# Reading a Nanobody Interface on a Bacterial Methyltransferase

The target is a methyltransferase from Eubacteriales; the sequence used may be a single domain of it.

Target, numbered sequentially: MKKILIEVVCAATAKSYEFLLPAQMSVGVARKKIIEQIIAYEENEDLFQGTETILFCDMEQKEILNEKFTLEESGIYGGNRLILI

Starting nanobody, also numbered sequentially: QVQLQESGGGLVQAGGSLRLSCAASGIDYDILLMAWYRQTPGKQRERIAIIMRRRSEHYVDSVKGRFTISRDDAKNTMYLQMNSLIPEDTAVYYCNLFLLEKRRDGEFWGRGTQVTVSS

Backbone model:
Amino acid sequence: MKKILIEVVCAATAKSYEFLLPAQMSVGVARKKIIEQIIAYEENEDLFQGTETILFCDMEQKEILNEKFTLEESGIYGGNRLILI
Amino acid sequence: QVQLQESGGGLVQAGGSLRLSCAASGIDYDILLMAWYRQTPGKQRERIAIIMRRRSEHYVDSVKGRFTISRDDAKNTMYLQMNSLIPEDTAVYYCNLFLLEKRRDGEFWGRGTQVTVSS
Repeated sequence: MKKILIEVVCAATAKSYEFLLPAQMSVGVARKKIIEQIIAYEENEDLFQGTETILFCDMEQKEILNEKFTLEESGIYGGNRLILI
Repeated sequence: QVQLQESGGGLVQAGGSLRLSCAASGIDYDILLMAWYRQTPGKQRERIAIIMRRRSEHYVDSVKGRFTISRDDAKNTMYLQMNSLIPEDTAVYYCNLFLLEKRRDGEFWGRGTQVTVSS
């Protein structure tokens, strides 16, 4: 199983996090797991309270990722910077 | 010094329209995204619309079909066209942008403009 290392900037915490994820994982599943792991790491279940939709964007492509595509299909390679906003 | 200035707010009757503008100055690098937020008293600030450098747009459900975000990169200006306004749209509207820069990525905010929708 090919895994990729990605950096995720979280606007809510003003921090970056690194995740090692399968390249074939869908963007939607990755977004959900990353959010859950940030909440757990920060020990703050209210971290995203008041945000109706948390968007998952690629900082290099300057675009919102399509949740139905895999990370690989979305052009996400090792070293990409992504942002949750 | 990055500065954001909102304009176009005011009092409008329900069913009416307003167009908000946000002019950005002091911008030396690419703007990754621009967004509109609003805040009502006693509630947290809510992002209602966002536009990416590549022009993708996203709206919260409560404004879809009524509000349209746009950007003019030559003028570093963002707009929000608000149609079919309802009293629940009453809020202070803030513009927001995120810059990509090697030394300082960052989020910047305007001071806000009041929109009041009377029934």

No laboratory measurements lie behind what follows: the structures and the binding outcomes alike are computational predictions.

## The three loops around Lys62 and Ile83

We are choosing which designs to keep. Should the candidate with R53Y and F98S bind the target worse than the starting design?

Result: Yes, it is predicted to bind worse, so the start remains the best design so far. In the start, Arg53 in CDR2 lies against the target's Lys62, and Phe98 in CDR3 packs on the target's Ile83. The model gives no reliable placement for the candidate, so its new contacts cannot be read. One inference is that small, polar Ser98 leaves Ile83 without a greasy partner, but the two changes are not separated.

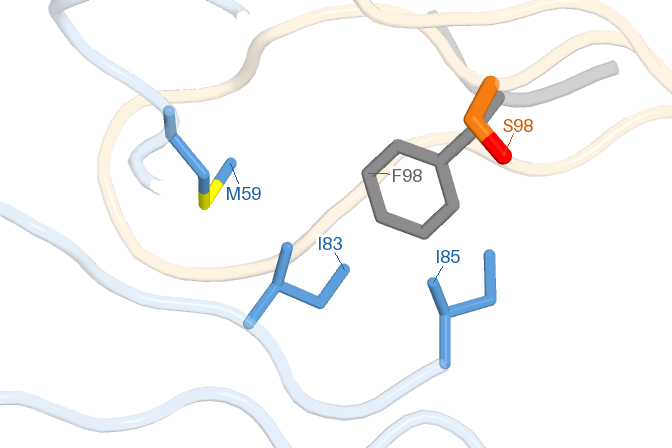
Close-up of F98S with target residues Met59, Ile83 and Ile85; the old side chain is gray, the new one orange and the target's residues blue. These views use one predicted model apiece and draw its polar contacts as dashes; only those that persist from model to model count as bonds in the text.

Is binding tighter or looser after L32M and S56R?

Result: Much looser, by prediction, and neither change is kept. Leu32 in CDR1 packs on the target's Met59, Lys62 and Ile83, while Ser56 in CDR2 hydrogen bonds to the target's Glu63. Again the candidate has no dependable pose. Methionine is greasy like leucine, and arginine carries a charge opposite to that of Glu63, so simple chemistry does not explain so large a loss.

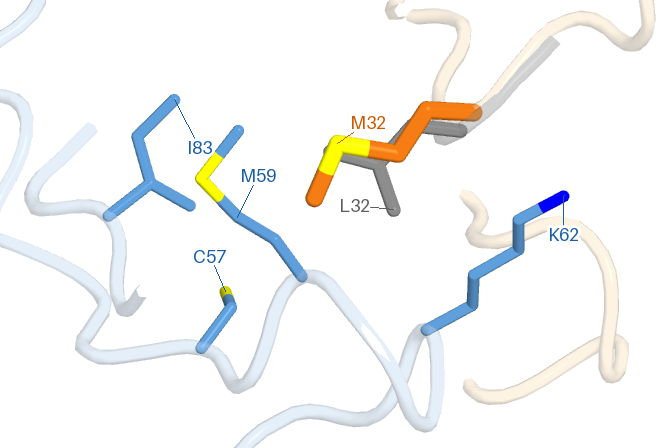
Close-up of L32M with target residues Cys57, Met59, Lys62 and Ile83.

What do M52F and S56L do to the interaction with the target?

Result: They are predicted to loosen it greatly, and the best design so far stands. Met52, in CDR2, packs on the target's Cys57, Lys62, Glu63 and Ile64; its neighbor Ser56 hydrogen bonds to Glu63. The new interface cannot be modelled with confidence. Leucine's side chain cannot form a hydrogen bond, so losing the one to Glu63 is a possible cause, though M52F may matter as much.

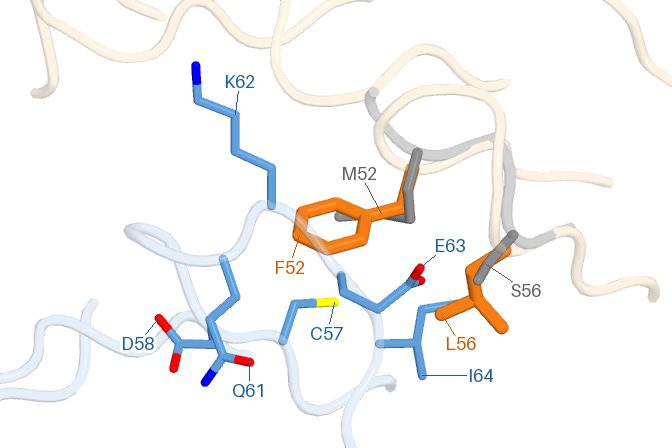
Close-up of M52F and S56L, laid onto the earlier design's pose, with target residues Cys57, Asp58, Gln61, Lys62, Glu63 and Ile64.

## CDR1 and the edges of CDR2

Should the candidate with D30E and H58Y bind worse than the best design so far?

Result: No, it is predicted to bind about as well, which is not enough to replace it. Asp30 in CDR1 forms a salt bridge with the target's Lys62, and Glu30 does the same. His58 in CDR2 packs on the target's Thr53 and Leu55, and so does Tyr58. The likely reason for the even result is that charge is preserved at one position and an aromatic ring at the other.

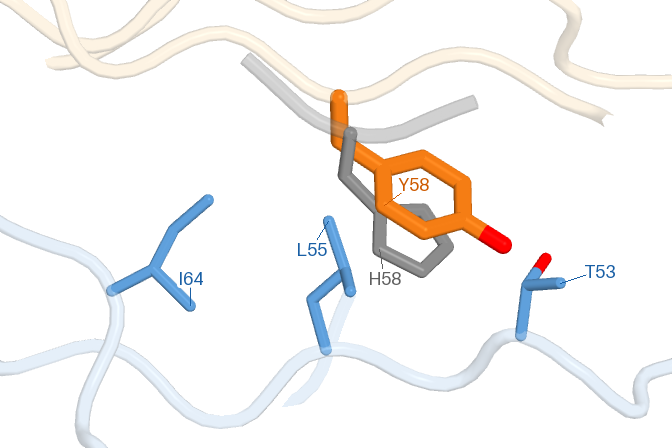
Close-up of H58Y with target residues Thr53, Leu55 and Ile64.

Is binding tighter or looser after L33I and R53K?

Result: Neither, really; the prediction is about level, and the starting design is retained. Leu33 in CDR1 packs on the target's Ile85, and Ile33 reaches both Ile83 and Ile85. In CDR2, Lys53 rests on the target's Lys62 just as Arg53 did. Both changes are conservative, one greasy for greasy and one positive for positive, which plausibly accounts for the small effect.

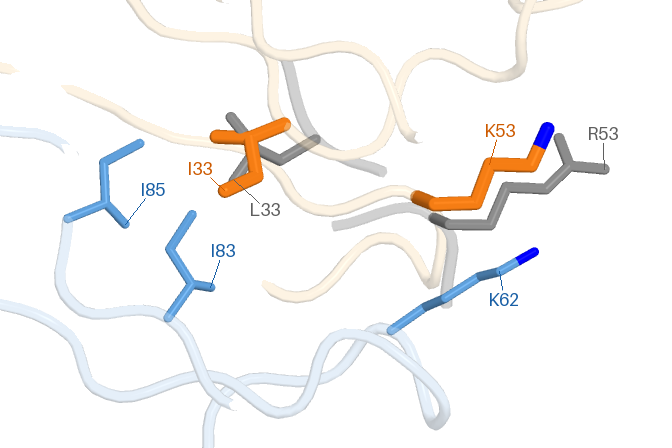
Close-up of L33I and R53K with target residues Lys62, Ile83 and Ile85.

## The CDR2 turn and the CDR3 position 105

What do R53S and D105L do to the interaction?

Result: They are predicted to tighten it greatly, and both are carried forward in a new best design. Arg53 had packed on the target's Lys62; the side chain of Ser53 hydrogen bonds to that residue's backbone. In CDR3, Asp105 had a salt bridge with the target's Arg81, whereas Leu105 packs on Ile83. Phe98 also gains the target's Ala11. The gain comes despite losses at Lys62, including the salt bridge from Asp30. Removing a positive side chain from beside Lys62 may help, but the changes came together and cannot be ranked.

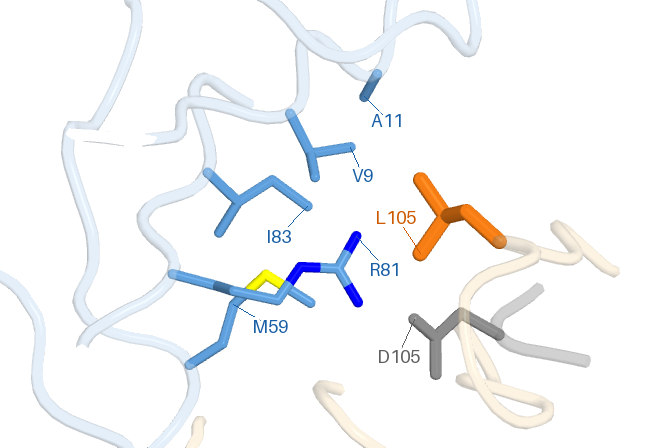
Close-up of D105L with target residues Val9, Ala11, Met59, Arg81 and Ile83.

Should the candidate with R54G and L105V bind worse than this new best?

Result: No, it is predicted to bind better, so both changes join R53S in the best design so far. Arg54, in CDR2, had no steady contact by this stage; Gly54 forms a backbone-to-backbone hydrogen bond with the target's Lys62. In CDR3, Leu105 had packed on Ile83, while Val105 packs on Met59. The salt bridge from Asp30 to Lys62 returns, as does Leu32's packing on Lys62 and Ile83. Ser53 gives up its hydrogen bond to Lys62's backbone. The restored CDR1 contacts are a reasonable explanation, though neither change can claim them alone.

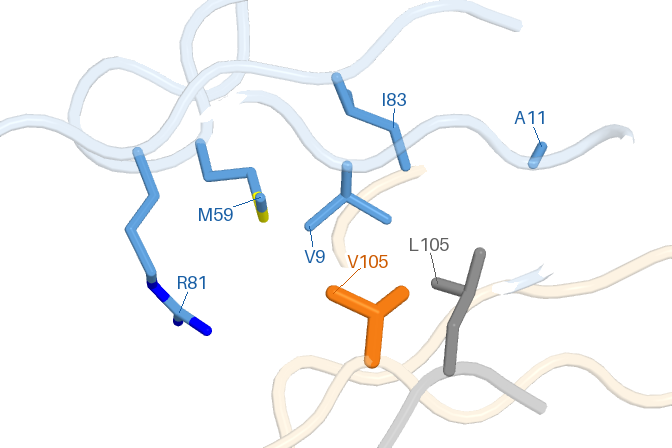
Close-up of L105V with target residues Val9, Ala11, Met59, Arg81 and Ile83.

## CDR1 beside the CDR2 turn

Is binding tighter or looser after L33F and G54L?

Result: Much looser, according to the prediction, and both changes are dropped. Phe33 still packs on the target's Ile85, as Leu33 did. Gly54 gives up its backbone hydrogen bond with Lys62, and Leu54 packs on Glu63 instead. Ser56 also loses a backbone hydrogen bond to Glu63. A greasy leucine against a charged glutamate is probably a poor match, but the larger Phe33 could contribute too.

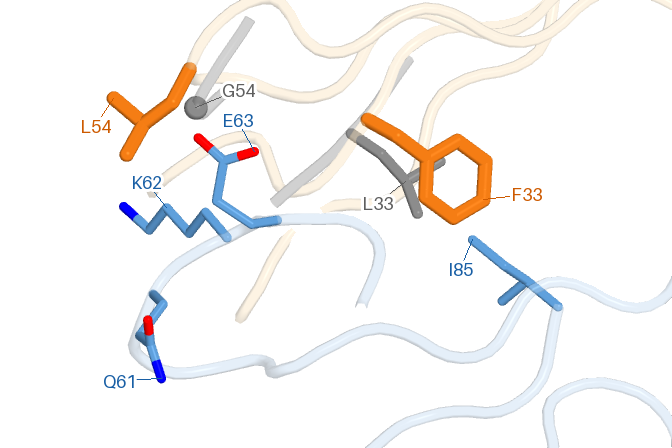
Close-up of G54L and L33F with target residues Gln61, Lys62, Glu63 and Ile85.

What do D30N and F98H do to the interaction?

Result: They are predicted to loosen it, leaving the best design so far unchanged. Asp30 has a salt bridge with the target's Lys62; Asn30 only grazes that residue. Phe98 packs on the target's Ala11 and Ile83, but His98 has just slight contact with Ala11 and Ile85. Leu100, also in CDR3, stops packing on Lys62. Asparagine has no charge with which to keep the salt bridge, a likely part of the loss alongside the weaker CDR3 contacts.

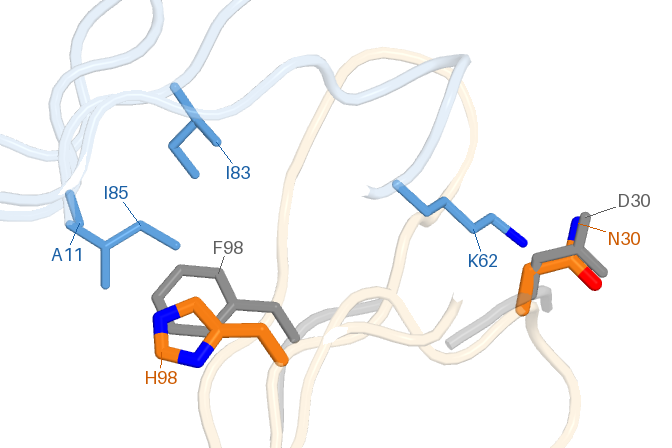
Close-up of F98H and D30N with target residues Ala11, Lys62, Ile83 and Ile85.

Should the candidate with I50W and G54S bind worse than the best design so far?

Result: Yes, worse by prediction, and it is set aside. Ile50 in CDR2 packs on the target's Leu55 and Ile85; Trp50 keeps only Leu55. Gly54's backbone hydrogen bond with Lys62 gives way to one from Ser54 to Glu63. Nearby, Leu32 loses Met59 and Ile83, and Met52 loses Cys57. The much larger tryptophan may disturb its neighbors, although the effect of G54S is not isolated.

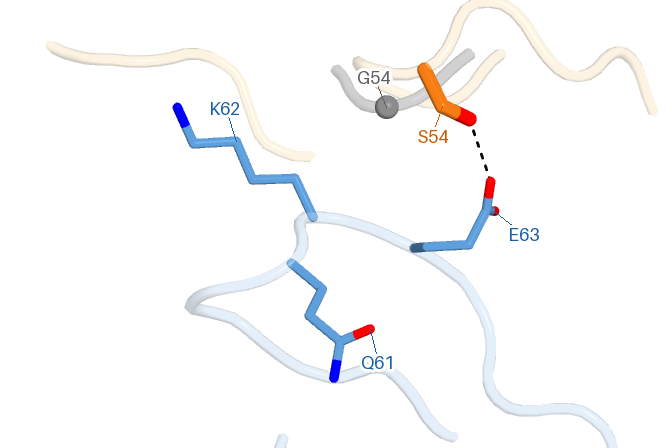
Close-up of G54S with target residues Gln61, Lys62 and Glu63.

## CDR1 facing CDR3

Is binding tighter or looser after L32M and V105K?

Result: Much looser in the prediction, so Leu32 and Val105 stay. Leu32 packs on the target's Met59, Lys62 and Ile83, but Met32 keeps only Met59. Val105 also packs on Met59, whereas Lys105 merely brushes Ala14 and Ser16. Replacing a greasy side chain with a charged one at position 105 is a plausible cause, and the contacts lost by Met32 are another.

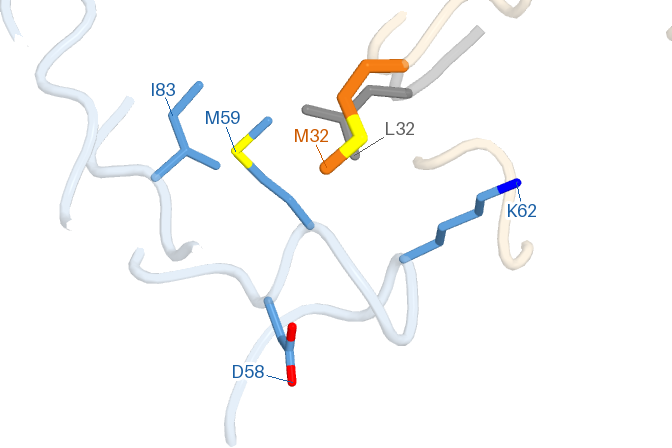
Close-up of L32M with target residues Asp58, Met59, Lys62 and Ile83.

What do G54P and V105Y do to the interaction?

Result: They are predicted to loosen it, and neither is adopted. Pro54 has no steady contact in place of Gly54's backbone hydrogen bond with the target's Lys62. Tyr105 leaves Met59 but gains plenty: it packs on Val9, Ala11 and Ala14, and its side chain hydrogen bonds to the backbone of Cys10 and Ala11. Meanwhile Asp30 loses its salt bridge with Lys62, and Leu32 loses Lys62 and Ile83. The new contacts evidently do not make up for these losses, if the model is right.

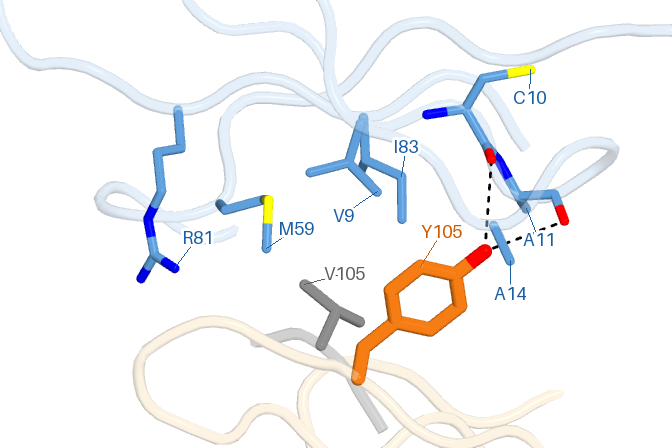
Close-up of V105Y with target residues Val9, Cys10, Ala11, Ala14, Met59, Arg81 and Ile83.

Should the candidate with D28T and L32F bind worse than the best design so far?

Result: Yes, far worse by prediction, and the best design is unchanged. Position 28, in CDR1, has no steady target contact with either residue. Phe32 keeps Leu32's contacts with Met59, Lys62 and Ile83 and adds Cys57 and Ile85. Elsewhere, His58 lets go of Thr53 and Leu55, and framework Val60 loses Glu52. Phenylalanine's extra bulk may cost more than its contacts return, but the contacts alone do not settle it.

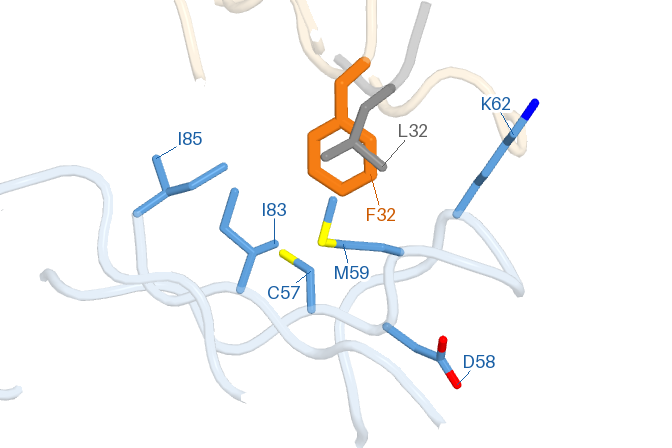
Close-up of L32F with target residues Cys57, Asp58, Met59, Lys62, Ile83 and Ile85.

## CDR2 along Glu63 and Ile64

Is binding tighter or looser after R55G and E57I?

Result: Tighter, by prediction, and both changes enter the best design so far. Arg55 in CDR2 hardly meets the target's Glu63, while Gly55 forms a backbone hydrogen bond to it. At position 57, also in CDR2, glutamate and isoleucine alike only skim Ile64. The added hydrogen bond is the clearest visible reason for the gain, though E57I was not tested alone.

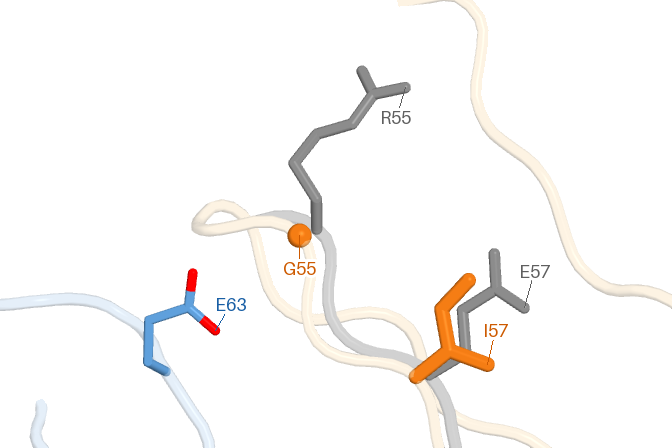
Close-up of R55G and E57I with target residue Glu63.

What do M52H and L100E do to the interaction?

Result: They are predicted to loosen it greatly, and both are rejected. Met52 packs on the target's Cys57, Lys62, Glu63 and Ile64, and Leu100 in CDR3 packs on Met59 and Lys62. The candidate's pose is too uncertain to show what replaces these contacts. Both changes put a more polar side chain where a greasy one had packed, a plausible but unseparated cause.

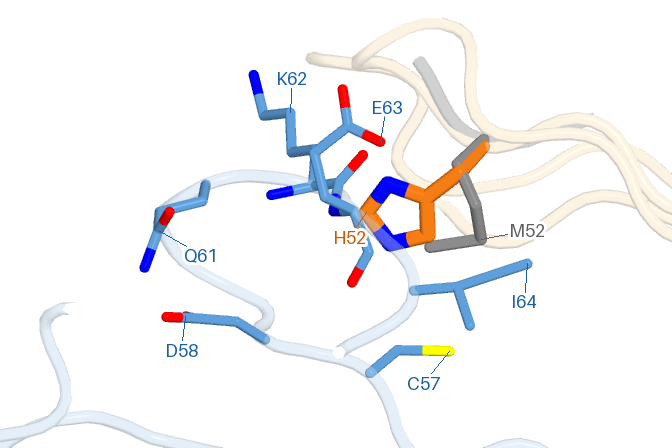
Close-up of M52H, laid onto the earlier design's pose, with target residues Cys57, Asp58, Gln61, Lys62, Glu63 and Ile64.

Should the candidate with M52K and F98M bind worse than the best design so far?

Result: Yes, far worse in the prediction, so Met52 and Phe98 remain. Met52 has the four contacts just described, and Phe98 packs on the target's Ala11 and Ile83. No trustworthy pose emerges for the candidate. Lysine would bring a positive charge near Lys62, which may repel it. That cannot be the whole story at position 52, since uncharged Phe52 also came with a large loss.

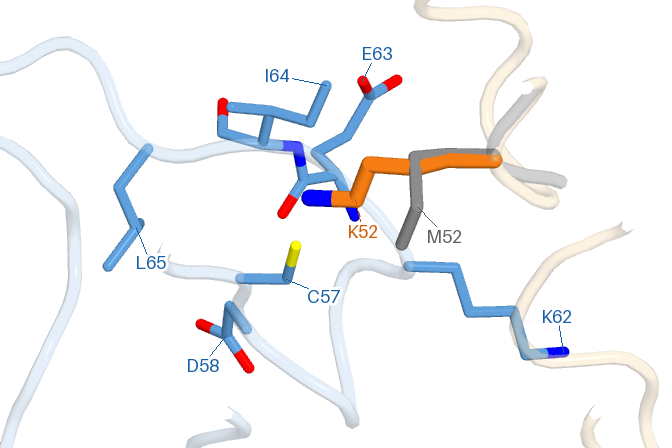
Close-up of M52K, laid onto the earlier design's pose, with target residues Cys57, Asp58, Lys62, Glu63, Ile64 and Leu65.

Is binding tighter or looser after L32F and S56V?

Result: Much looser, as modelled, and neither change is kept. Phe32 packs on the same Met59, Lys62 and Ile83 as Leu32. Val56 keeps Ser56's packing on Ile64 but loses both of its hydrogen bonds to Glu63. Ser53 and Gly54 also lose their contacts with Lys62. Valine's side chain cannot hydrogen bond, which probably explains part of the drop; the share due to Phe32 is unknown.

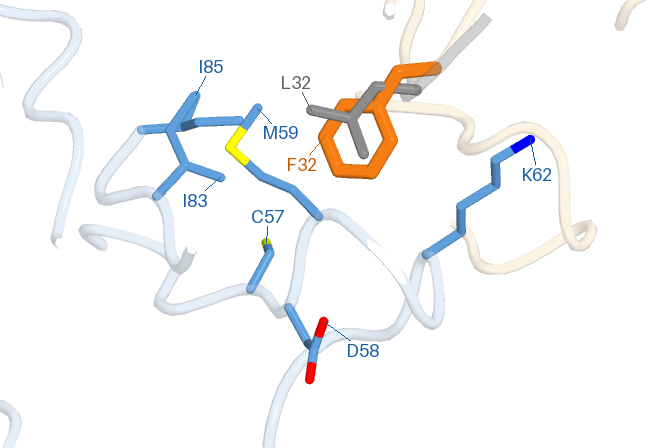
Close-up of L32F with target residues Cys57, Asp58, Met59, Lys62, Ile83 and Ile85.

## The whole interface

The best design overall carries R53S, R54G, R55G, E57I and D105V relative to the start, and is predicted to bind far better than it.

Final nanobody: QVQLQESGGGLVQAGGSLRLSCAASGIDYDILLMAWYRQTPGKQRERIAIIMSGGSIHYVDSVKGRFTISRDDAKNTMYLQMNSLIPEDTAVYYCNLFLLEKRRVGEFWGRGTQVTVSS

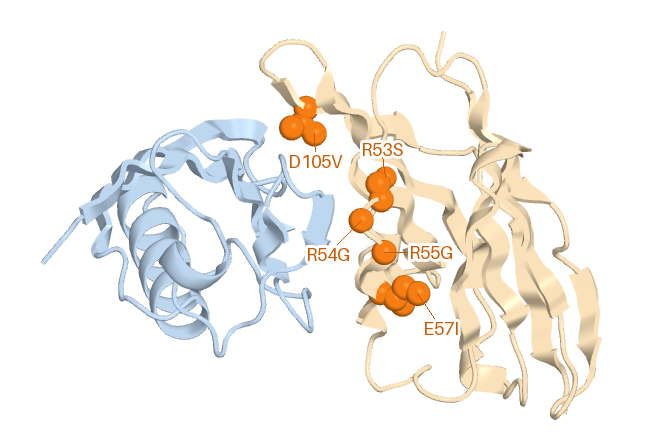
The whole final complex, with the target pale blue, the binder pale orange and the side chains that differ from the start shown as orange spheres.

## What this target wants from a binder

The predictions favor a greasy core set against a polar rim. In the core, Leu32, Met52, Phe98 and Leu100 meet the target around Met59, Lys62 and Ile83. Every change tried at these four positions came with a predicted loss, even greasy swaps such as L32M and M52F. Each had a partner change, so the safest advice is to leave them alone. Position 33 tolerates isoleucine; phenylalanine there appeared only in a much weaker pair.

Lys62 favors a negative partner. Aspartate or glutamate at position 30 keeps the salt bridge, whereas asparagine came with a loss. Along the CDR2 turn, the predictions favor small residues: Ser53, Gly54 and Gly55, the glycines bonding through their backbones to Lys62 and Glu63. Leucine, serine and proline at position 54 all accompanied losses. Ser56 is best kept for its hydrogen bonds to Glu63, since arginine, leucine and valine all came with large losses.

At position 105, a modest greasy side chain is favored. Leucine and then valine arrived with gains, while lysine and tyrosine came with losses. Tyrosine is a useful warning that more contacts at one position need not mean better predicted binding overall.